# Recognizing a proline-rich surface on a cupin domain

A surface made largely of loops, prolines and arginines poses a mixed chemical problem. Proline offers a nonpolar ring but no backbone NH for hydrogen bonding, while arginine carries its charge on a flexible chain that water already solvates well. The target here, a bacterial cupin type-1 domain-containing protein, presents such a surface to a helical minibinder of 81 residues.

Target sequence: MERRPIVRHTDETEPLPCPLGTTRRVVTGGEGGVANVHVITVAGGRPHYHEGYDEVYYFLSGEGTLRMGGENHAVRRGTVAVIPRGTVHSLESSGEAPLEFVIFGVPPMSADDPRFTPRRPETPEDGPCS

Starting binder: GNSLADVVLSPKTLERIFQIQFKMMREEYPDVTEEDFREFFDQAVAGYPEEELKKILYNFDKIEDKLEEFLARKKAEEAAQ

A model of the two together, with the target as the first chain:
């Protein structure tokens, strides 16, 4: 319940591996923020979904395709995607420039709190990135 | 943006990457032991220049491909005995 003001630059974080490539976990739920705020650089990627939170993507650079709800969406700098919990989604980068975006995860949760489905469908697991 | 150029793969950083990757791989490969994954990981670290190693260690699909190659070699070696 206790939220606090936070100002942090991505340079204050270290990149970590995640199912989509690399993540910088700029703000995580254990720190009193109102959302998880992670910055992703795409390198690979798998279809997945989340049960415990919704995500908003804001694309920073590069080009690619977001597959969501059985549809393909071209994405680039300035694209916003709202991904409700339970929605299977994946990303594929195109071109030579890296596809980069911010994830806002709501409600915030600890990066170390795994959210797995009771069964393993053909959809990939909810990894540390998400 | 999130360039890996400034990442230094110190022993502490490598150990953190190992733990993250092992946790993810255990979801798809529940029979892989930590000992086997450590052997695989150590071979990857020794076998690639640092710039290529970063591309592998920070790309789930690439590290998974390398793990499958390792497991296949290990299985073949056991069958040859």
């Amino acid at each position: 319940m206790e939220r606090r003001p936070i100002v942090r630059h991505t340079d204050e974080t270290e990149p970590l591996p995640c199912p989509l490539g690399t993540t910088r976990r700029v703000v995580t739920g254990g720190e009193g923020g109102v959302a998880n705020v992670h910055v992703i650089t795409v390198a690979g990627g798998r279809p997945h979904y989340h049960e415990g939170y919704d995500e908003v993507y804001y694309f920073l650079s590069g080009e690619g395709t977001l597959r969501m709800g059985g549809e393909n969406h071209a994405v680039r700098r300035g694209t916003v995607a709202v991904i409700p919990r339970g929605t299977v989604h994946s990303l594929e980068s195109s071109g030579e420039a890296p596809l980069e975006f911010v994830i806002f995860g709501v409600p915030p949760m600890s990066a170390d709190d795994p959210r797995f489905t009771p069964r393993r469908p053909e959809t990939p697991e909810d990894g540390p990135c998400s | 943006g999130n360039s890996l150029a400034d990442v230094v793969l110190s022993p502490k950083t490598l150990e953190r990457i190992f733990q993250i990757q092992f946790k993810m791989m255990r979801e798809e490969y529940p029979d892989v032991t930590e000992e086997d994954f450590r052997e695989f990981f150590d071979q990857a670290v020794a076998g690639y220049p640092e710039e290529e190693l970063k591309k592998i260690l920070y790309n789930f699909d690439k590290i998974e491909d390398k793990l499958e190659e390792f497991l296949a070699r290990k299985k073949a070696e056991e069958a040859a005995q």

Nothing here is measured; every structure and outcome is a computed prediction. Each variant is made from the running best, initially the starting binder, and compared with it.

## Leu9Phe + Phe18Met

Binder Leu9 lies in a loop and Phe18 in helix 1, neither in lasting contact with the target. With Leu9Phe + Phe18Met, the binder is predicted to hold the target about as firmly. The new side chains also stay clear of the interface, which probably explains the result, although a salt bridge appears elsewhere between binder Glu28 and target Arg120. Neither change is kept.

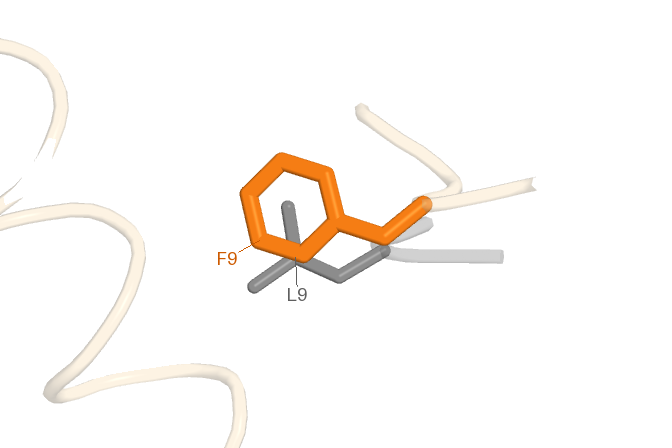
Leu9Phe, with the old side chain in gray and the new in orange; target residues, blue in close-ups, are too distant to be drawn here. Dashes in these pictures mark polar contacts in a single prediction; the description keeps to bonds found in a majority of the models.

## Gly1Asp

The binder's first residue, Gly1, only grazes target Glu100. Adding a carboxylate through Gly1Asp leaves predicted binding essentially as is. The aspartate finds no steady partner, so its charge seems to matter little, and the glycine stays.

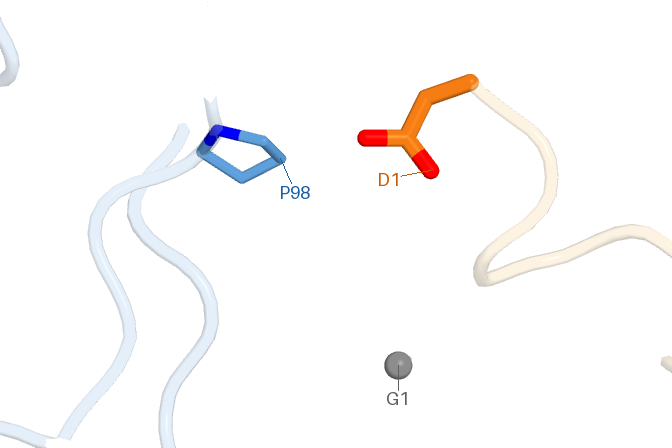
Gly1Asp near target Pro98, with the old binder laid onto the new pose.

## Phe60Ile

Phe60, in binder helix 4, rests against target Arg46. As for Phe60Ile, the modeled binder ends up binding about as well as before. Isoleucine meets target Pro19 instead, while binder Met24 reaches target Pro17 and binder Glu28 pairs with target Arg120. The exchange appears even and is not carried forward.

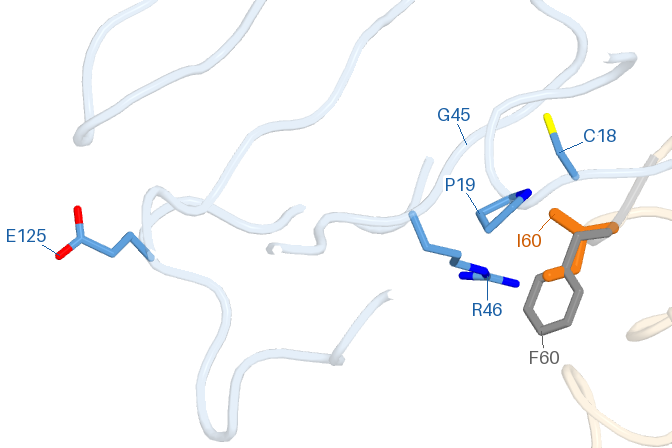
Phe60Ile among target Cys18, Pro19, Gly45, Arg46 and Glu125.

## Asn2Met + Met24Asn

Binder Asn2, in the opening loop, hydrogen-bonds to target Arg24, Thr41 and the backbone of Val39. Met24, in binder helix 1, touches target Cys18, Pro19 and Pro128. With Asn2Met + Met24Asn, the binder appears in the model to bind about as tightly.

The new Met2 lies against target Arg24 and makes a backbone hydrogen bond to target Glu100, whereas the new Asn24 merely brushes target Arg120. Binder Phe60 shifts to target Pro17 and Cys18, binder Glu28 pairs with target Arg120, and binder Leu4 and Gln21 lose their proline contacts. Gains and losses may cancel, and the pair is set aside.

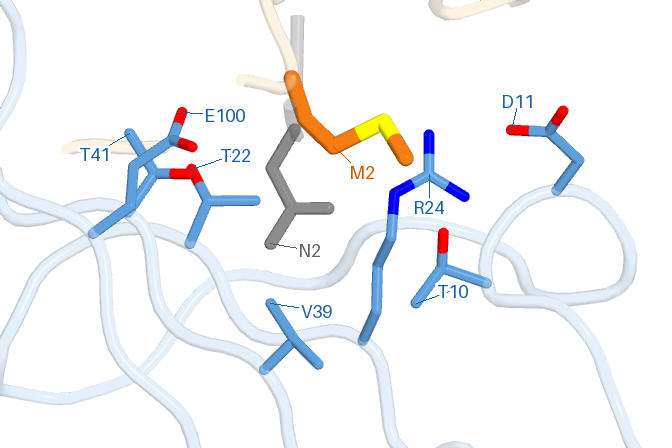
Asn2Met with nearby target residues, including Arg24, Val39, Thr41 and Glu100.

## Tyr58His

Tyr58, in binder helix 3, nestles against target Pro15, Leu16, Pro17 and Thr22 and hydrogen-bonds to the Pro15 backbone. For Tyr58His, the computed verdict is far worse binding. The binder can no longer be placed reliably, so its new contacts are unknown. A smaller, more polar ring plausibly covers this largely nonpolar patch poorly, and tyrosine is retained.

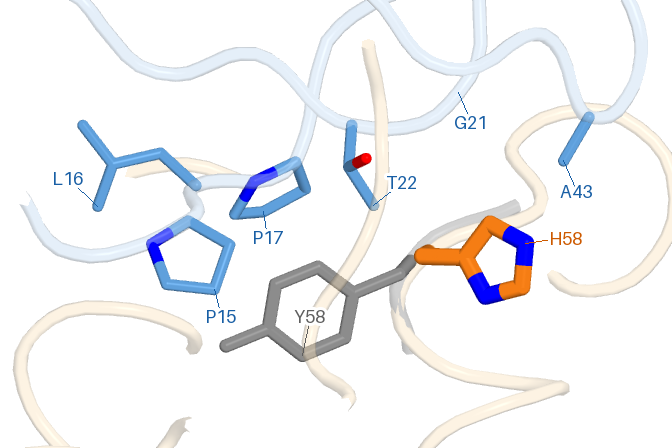
Tyr58His laid onto the earlier pose, beside target Pro15, Leu16, Pro17 and Thr22.

## Glu28Trp

Glu28, in binder helix 1, makes only glancing contact with target Arg46, Arg120 and Glu125. The change modeled here is Glu28Trp, and it appears to leave binding largely unaffected. Tryptophan leans on target Arg46 and Arg120, with a backbone hydrogen bond to the latter. Binder Gly1 also gains a hydrogen bond to target Arg24, and binder Glu27 engages target Arg119 and Arg120. These added contacts bring no evident benefit, and the change is dropped.

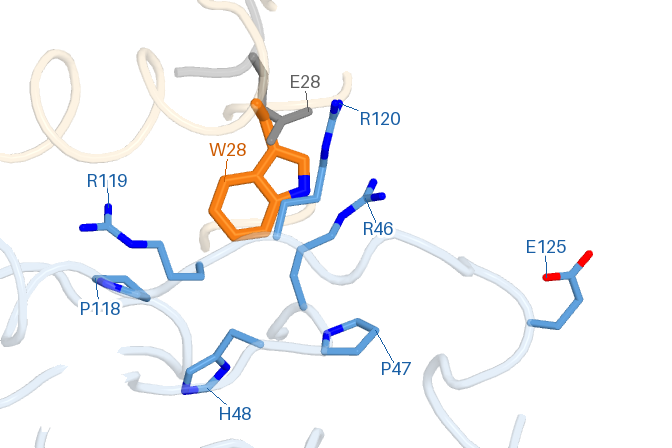
Glu28Trp with target neighbors that include Arg46, Arg119, Arg120 and Glu125.

## Asn2Trp + Tyr58Asn

This variant alters both binder Asn2, with its hydrogen bonds around target Arg24, and binder Tyr58, which covers target Pro15 through Pro17. With Asn2Trp + Tyr58Asn, the binder is predicted to hold the target far less firmly. No dependable arrangement of the complex emerges. Loss of the ring at position 58 is a reasonable suspect, but the bulky tryptophan may contribute too. Both changes are discarded.

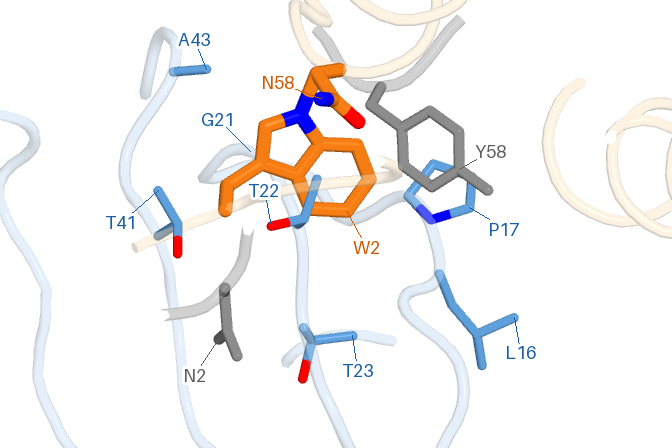
Asn2Trp + Tyr58Asn laid onto the earlier pose, near target Leu16, Pro17, Thr22 and Thr41.

## Tyr58Gln

Here glutamine alone replaces binder Tyr58 over target Pro15, Leu16, Pro17 and Thr22. This ring-to-amide change greatly weakens predicted binding and leaves the binder's position uncertain. Glutamine can still donate a hydrogen bond, which suggests that this ability cannot make up for a broad nonpolar face. The running best stands.

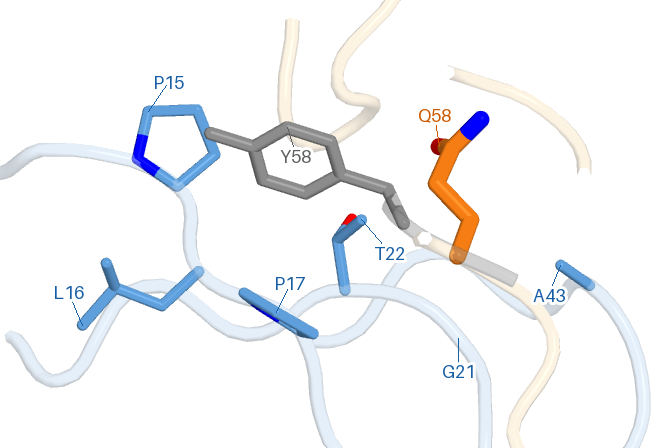
Tyr58Gln with target Pro15, Leu16, Pro17, Gly21, Thr22 and Ala43.

## Asp61Asn

Asp61, in binder helix 4, forms a salt bridge with target Arg46. As for Asp61Asn, the binder ends up with about the same computed affinity. The neutral amide settles against target Gly44 and hydrogen-bonds to its backbone, while binder Glu28 pairs with target Arg120. These interactions may offset the lost ion pair. The variant is not adopted.

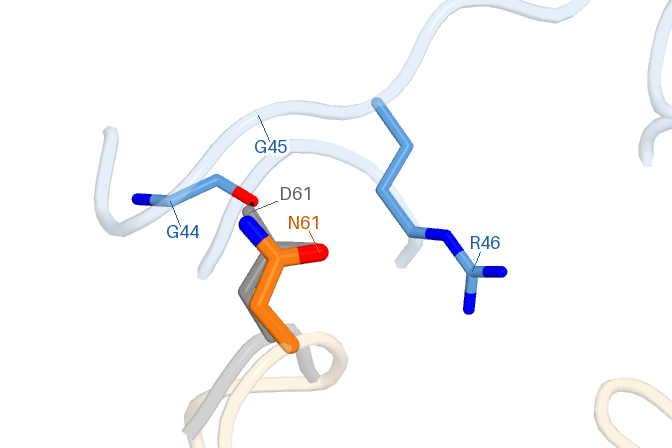
Asp61Asn beside target Gly44, Gly45 and Arg46.

## Ile20Val

Ile20, in binder helix 1, sits against target Leu16 and Pro17. With Ile20Val, the modeled binder appears to bind about as tightly. The shorter valine keeps Pro17 but loses Leu16. Elsewhere, binder Glu28 and Phe60 reach target Phe116, and binder Glu64 meets target Arg119, perhaps in compensation. Isoleucine remains.

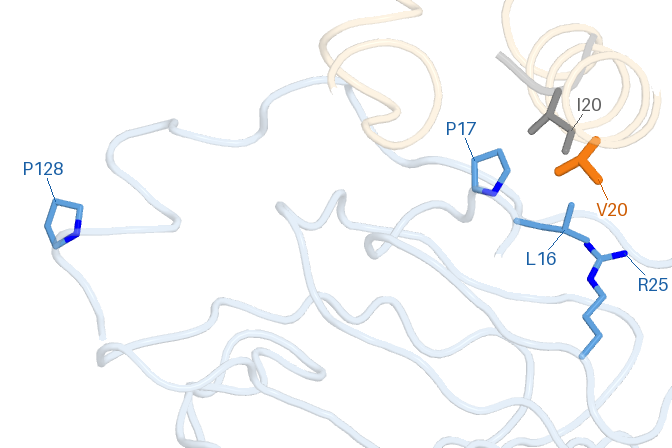
Ile20Val with target Leu16, Pro17, Arg25 and Pro128.

## Glu27Phe

Glu27, also in binder helix 1, lies alongside target Glu125. For Glu27Phe, the prediction is worse binding, with no trustworthy placement of the binder. The old contact does not explain this, since separating like charges should hardly hurt. A rigid, hydrophobic ring may simply suit these polar surroundings poorly. The change is rejected.

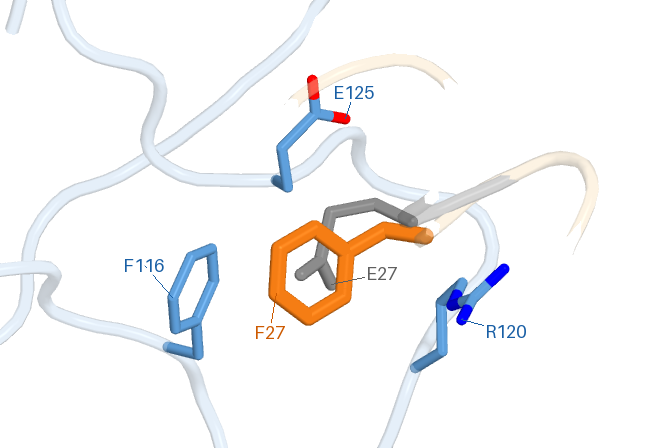
Glu27Phe laid onto the earlier pose, near target Phe116, Arg120 and Glu125.

## Ile17Val

Ile17, in binder helix 1, touches target Pro17. What is modeled in this case is Ile17Val, and it appears to leave binding about the same. Valine reaches the same proline, so the extra carbon of isoleucine seems dispensable. The running best is unchanged.

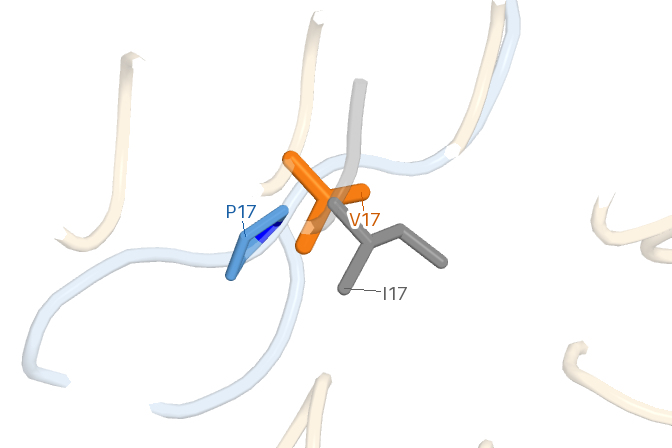
Ile17Val next to target Pro17.

## Asn59Leu

Asn59, in the loop joining binder helices 3 and 4, contacts target Ala43. With Asn59Leu, the binder is expected to hold the target much less firmly, and its bound position is unresolved. The contact offers little explanation, because leucine ought to suit an alanine neighbor. Asparagine does adopt turn geometries that leucine disfavors, so it may help position the flanking binder residues Tyr58 and Phe60. The asparagine stays.

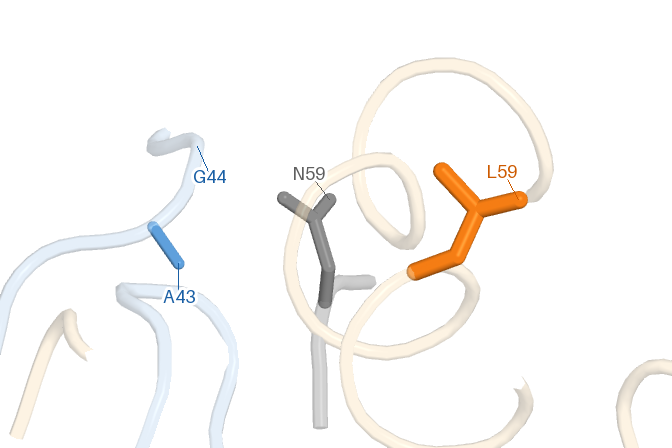
Asn59Leu laid onto the earlier pose, beside target Ala43 and Gly44.

## Ile20Tyr

Binder Ile20, which contacts target Leu16 and Pro17, now becomes tyrosine. This enlargement weakens predicted binding, and the model gives no reliable view of the new contacts. Since valine is tolerated, the likely difficulty is too much bulk, or a hydroxyl, in a snug nonpolar space. The change is not kept.

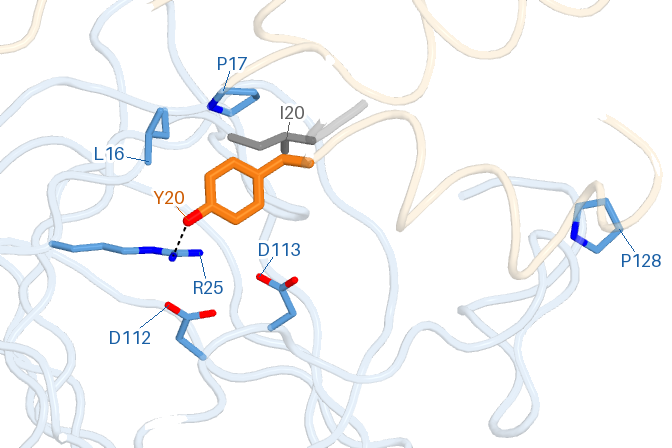
Ile20Tyr laid onto the earlier pose, with target residues including Leu16, Pro17 and Arg25.

## Glu28Ile

In the running best, binder Glu28 still only skims target Arg46, Arg120 and Glu125. As for Glu28Ile, the binder ends up binding better in the prediction. Isoleucine packs against target Phe116, as binder Met24 and Phe60 now do, and binder Glu64 meets target Arg119.

A small hydrophobic cluster around Phe116 is the likely gain. Removing the charge does not seem sufficient, because tryptophan does that without benefit and lies against arginines instead. Glu28Ile becomes the running best.

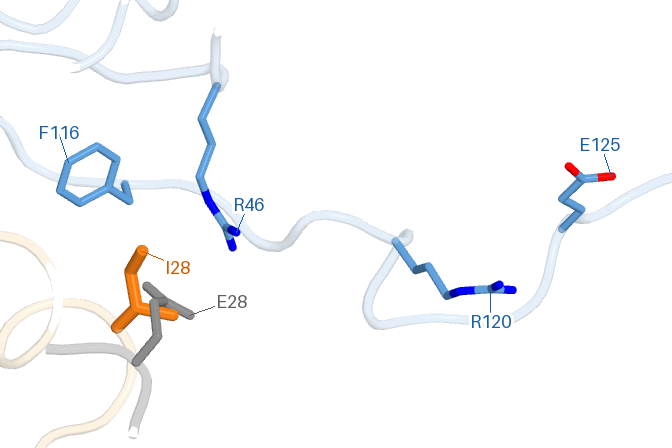
Glu28Ile with target Arg46, Phe116, Arg120 and Glu125.

## Tyr58Phe

With Ile28 in place, binder Tyr58 still covers target Pro15, Leu16, Pro17 and Thr22 and hydrogen-bonds to the Pro15 backbone. With Tyr58Phe, the binder appears in the model to bind more tightly. Phenylalanine gives up the hydrogen bond but keeps the same packing partners, and binder Asn59 regains its contact with target Ala43.

Together with the histidine and glutamine variants, this suggests that the hydrophobic six-membered ring is what counts. A hydroxyl must shed water to enter an interface, and its hydrogen bond here may not repay that cost. Tyr58Phe joins Glu28Ile in the running best.

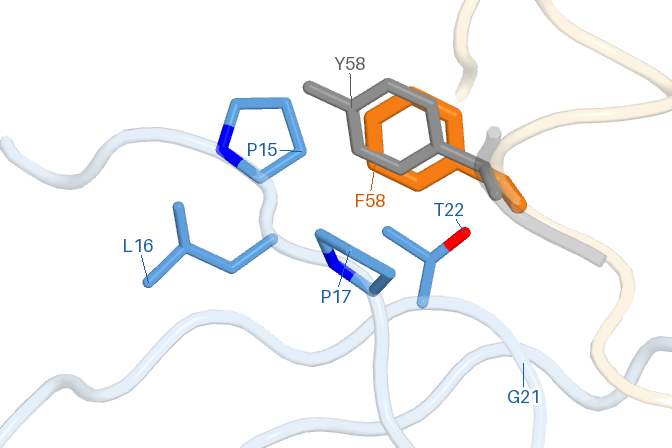
Tyr58Phe against target Pro15, Leu16, Pro17, Gly21 and Thr22.

## Gln21His + Asp61Asn

Gln21, in binder helix 1, touches target Pro17. In the running best, binder Asp61 rests on target Gly44 and engages target Arg119 through a salt bridge and a backbone hydrogen bond. For Gln21His + Asp61Asn, the computed verdict is far better binding.

Histidine stays against target Pro17, while asparagine only brushes target Gly44, Gly45, Arg46 and Arg119, so these contacts do not account for so large a gain. A flat imidazole may fit the proline better, and removing a charge may ease repulsion along the binder's acidic helix 4. Asp61Asn alone makes little difference in the starting binder, but its surroundings differ there, so neither change can take sole credit. Both are carried forward.

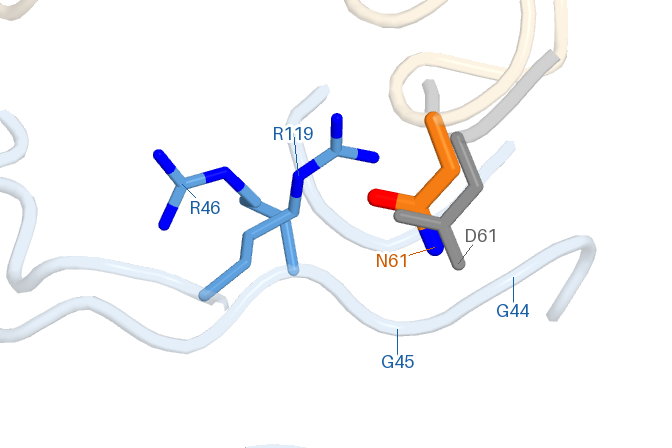
Asp61Asn with target Gly44, Gly45, Arg46 and Arg119.

## Glu28Ile + Tyr58Phe + Gln21His + Asp61Asn

The best design overall combines these four changes. It is predicted to bind far better than the starting binder, and its interface is modeled with confidence.

Final binder: GNSLADVVLSPKTLERIFQIHFKMMREIYPDVTEEDFREFFDQAVAGYPEEELKKILFNFNKIEDKLEEFLARKKAEEAAQ

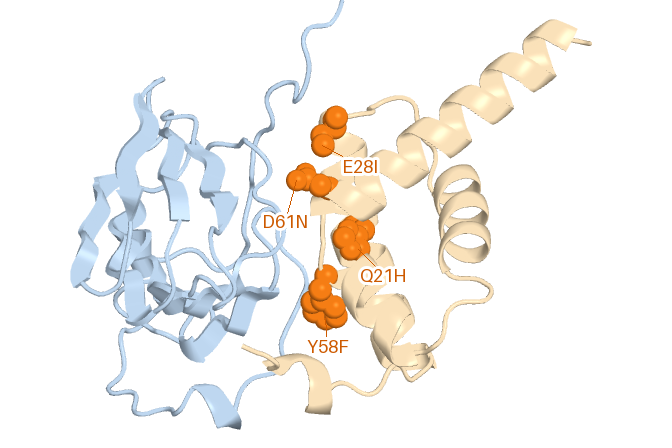
The whole final complex, with the target in pale blue, the binder in pale orange and the changed side chains His21, Ile28, Phe58 and Asn61 as orange spheres.

## What the target asks of a binder

The predictions favor close, mostly nonpolar coverage of target Pro15, Leu16 and Pro17. Binder position 58 is central, and phenylalanine serves best among the residues tried. Compact aliphatic side chains suit binder positions 17 and 20, while histidine at 21 is favored in combination with asparagine at 61.

A second patch centers on target Phe116, which is met by binder Met24, Phe60 and a branched aliphatic residue at 28. Charged pairs border these patches in the final model: binder Arg16 with target Glu14, binder Glu27 with target Arg115, binder Glu64 with target Arg46, and binder Glu64, Asp65 and Glu68 with target Arg119. Most of these charged positions are not tested individually.

The predictions disfavor smaller polar residues at binder position 58, tyrosine at 20, phenylalanine at 27 and leucine in place of Asn59. Overall, they favor well-fitted nonpolar side chains on the target's prolines and Phe116, with acidic ones facing its arginines.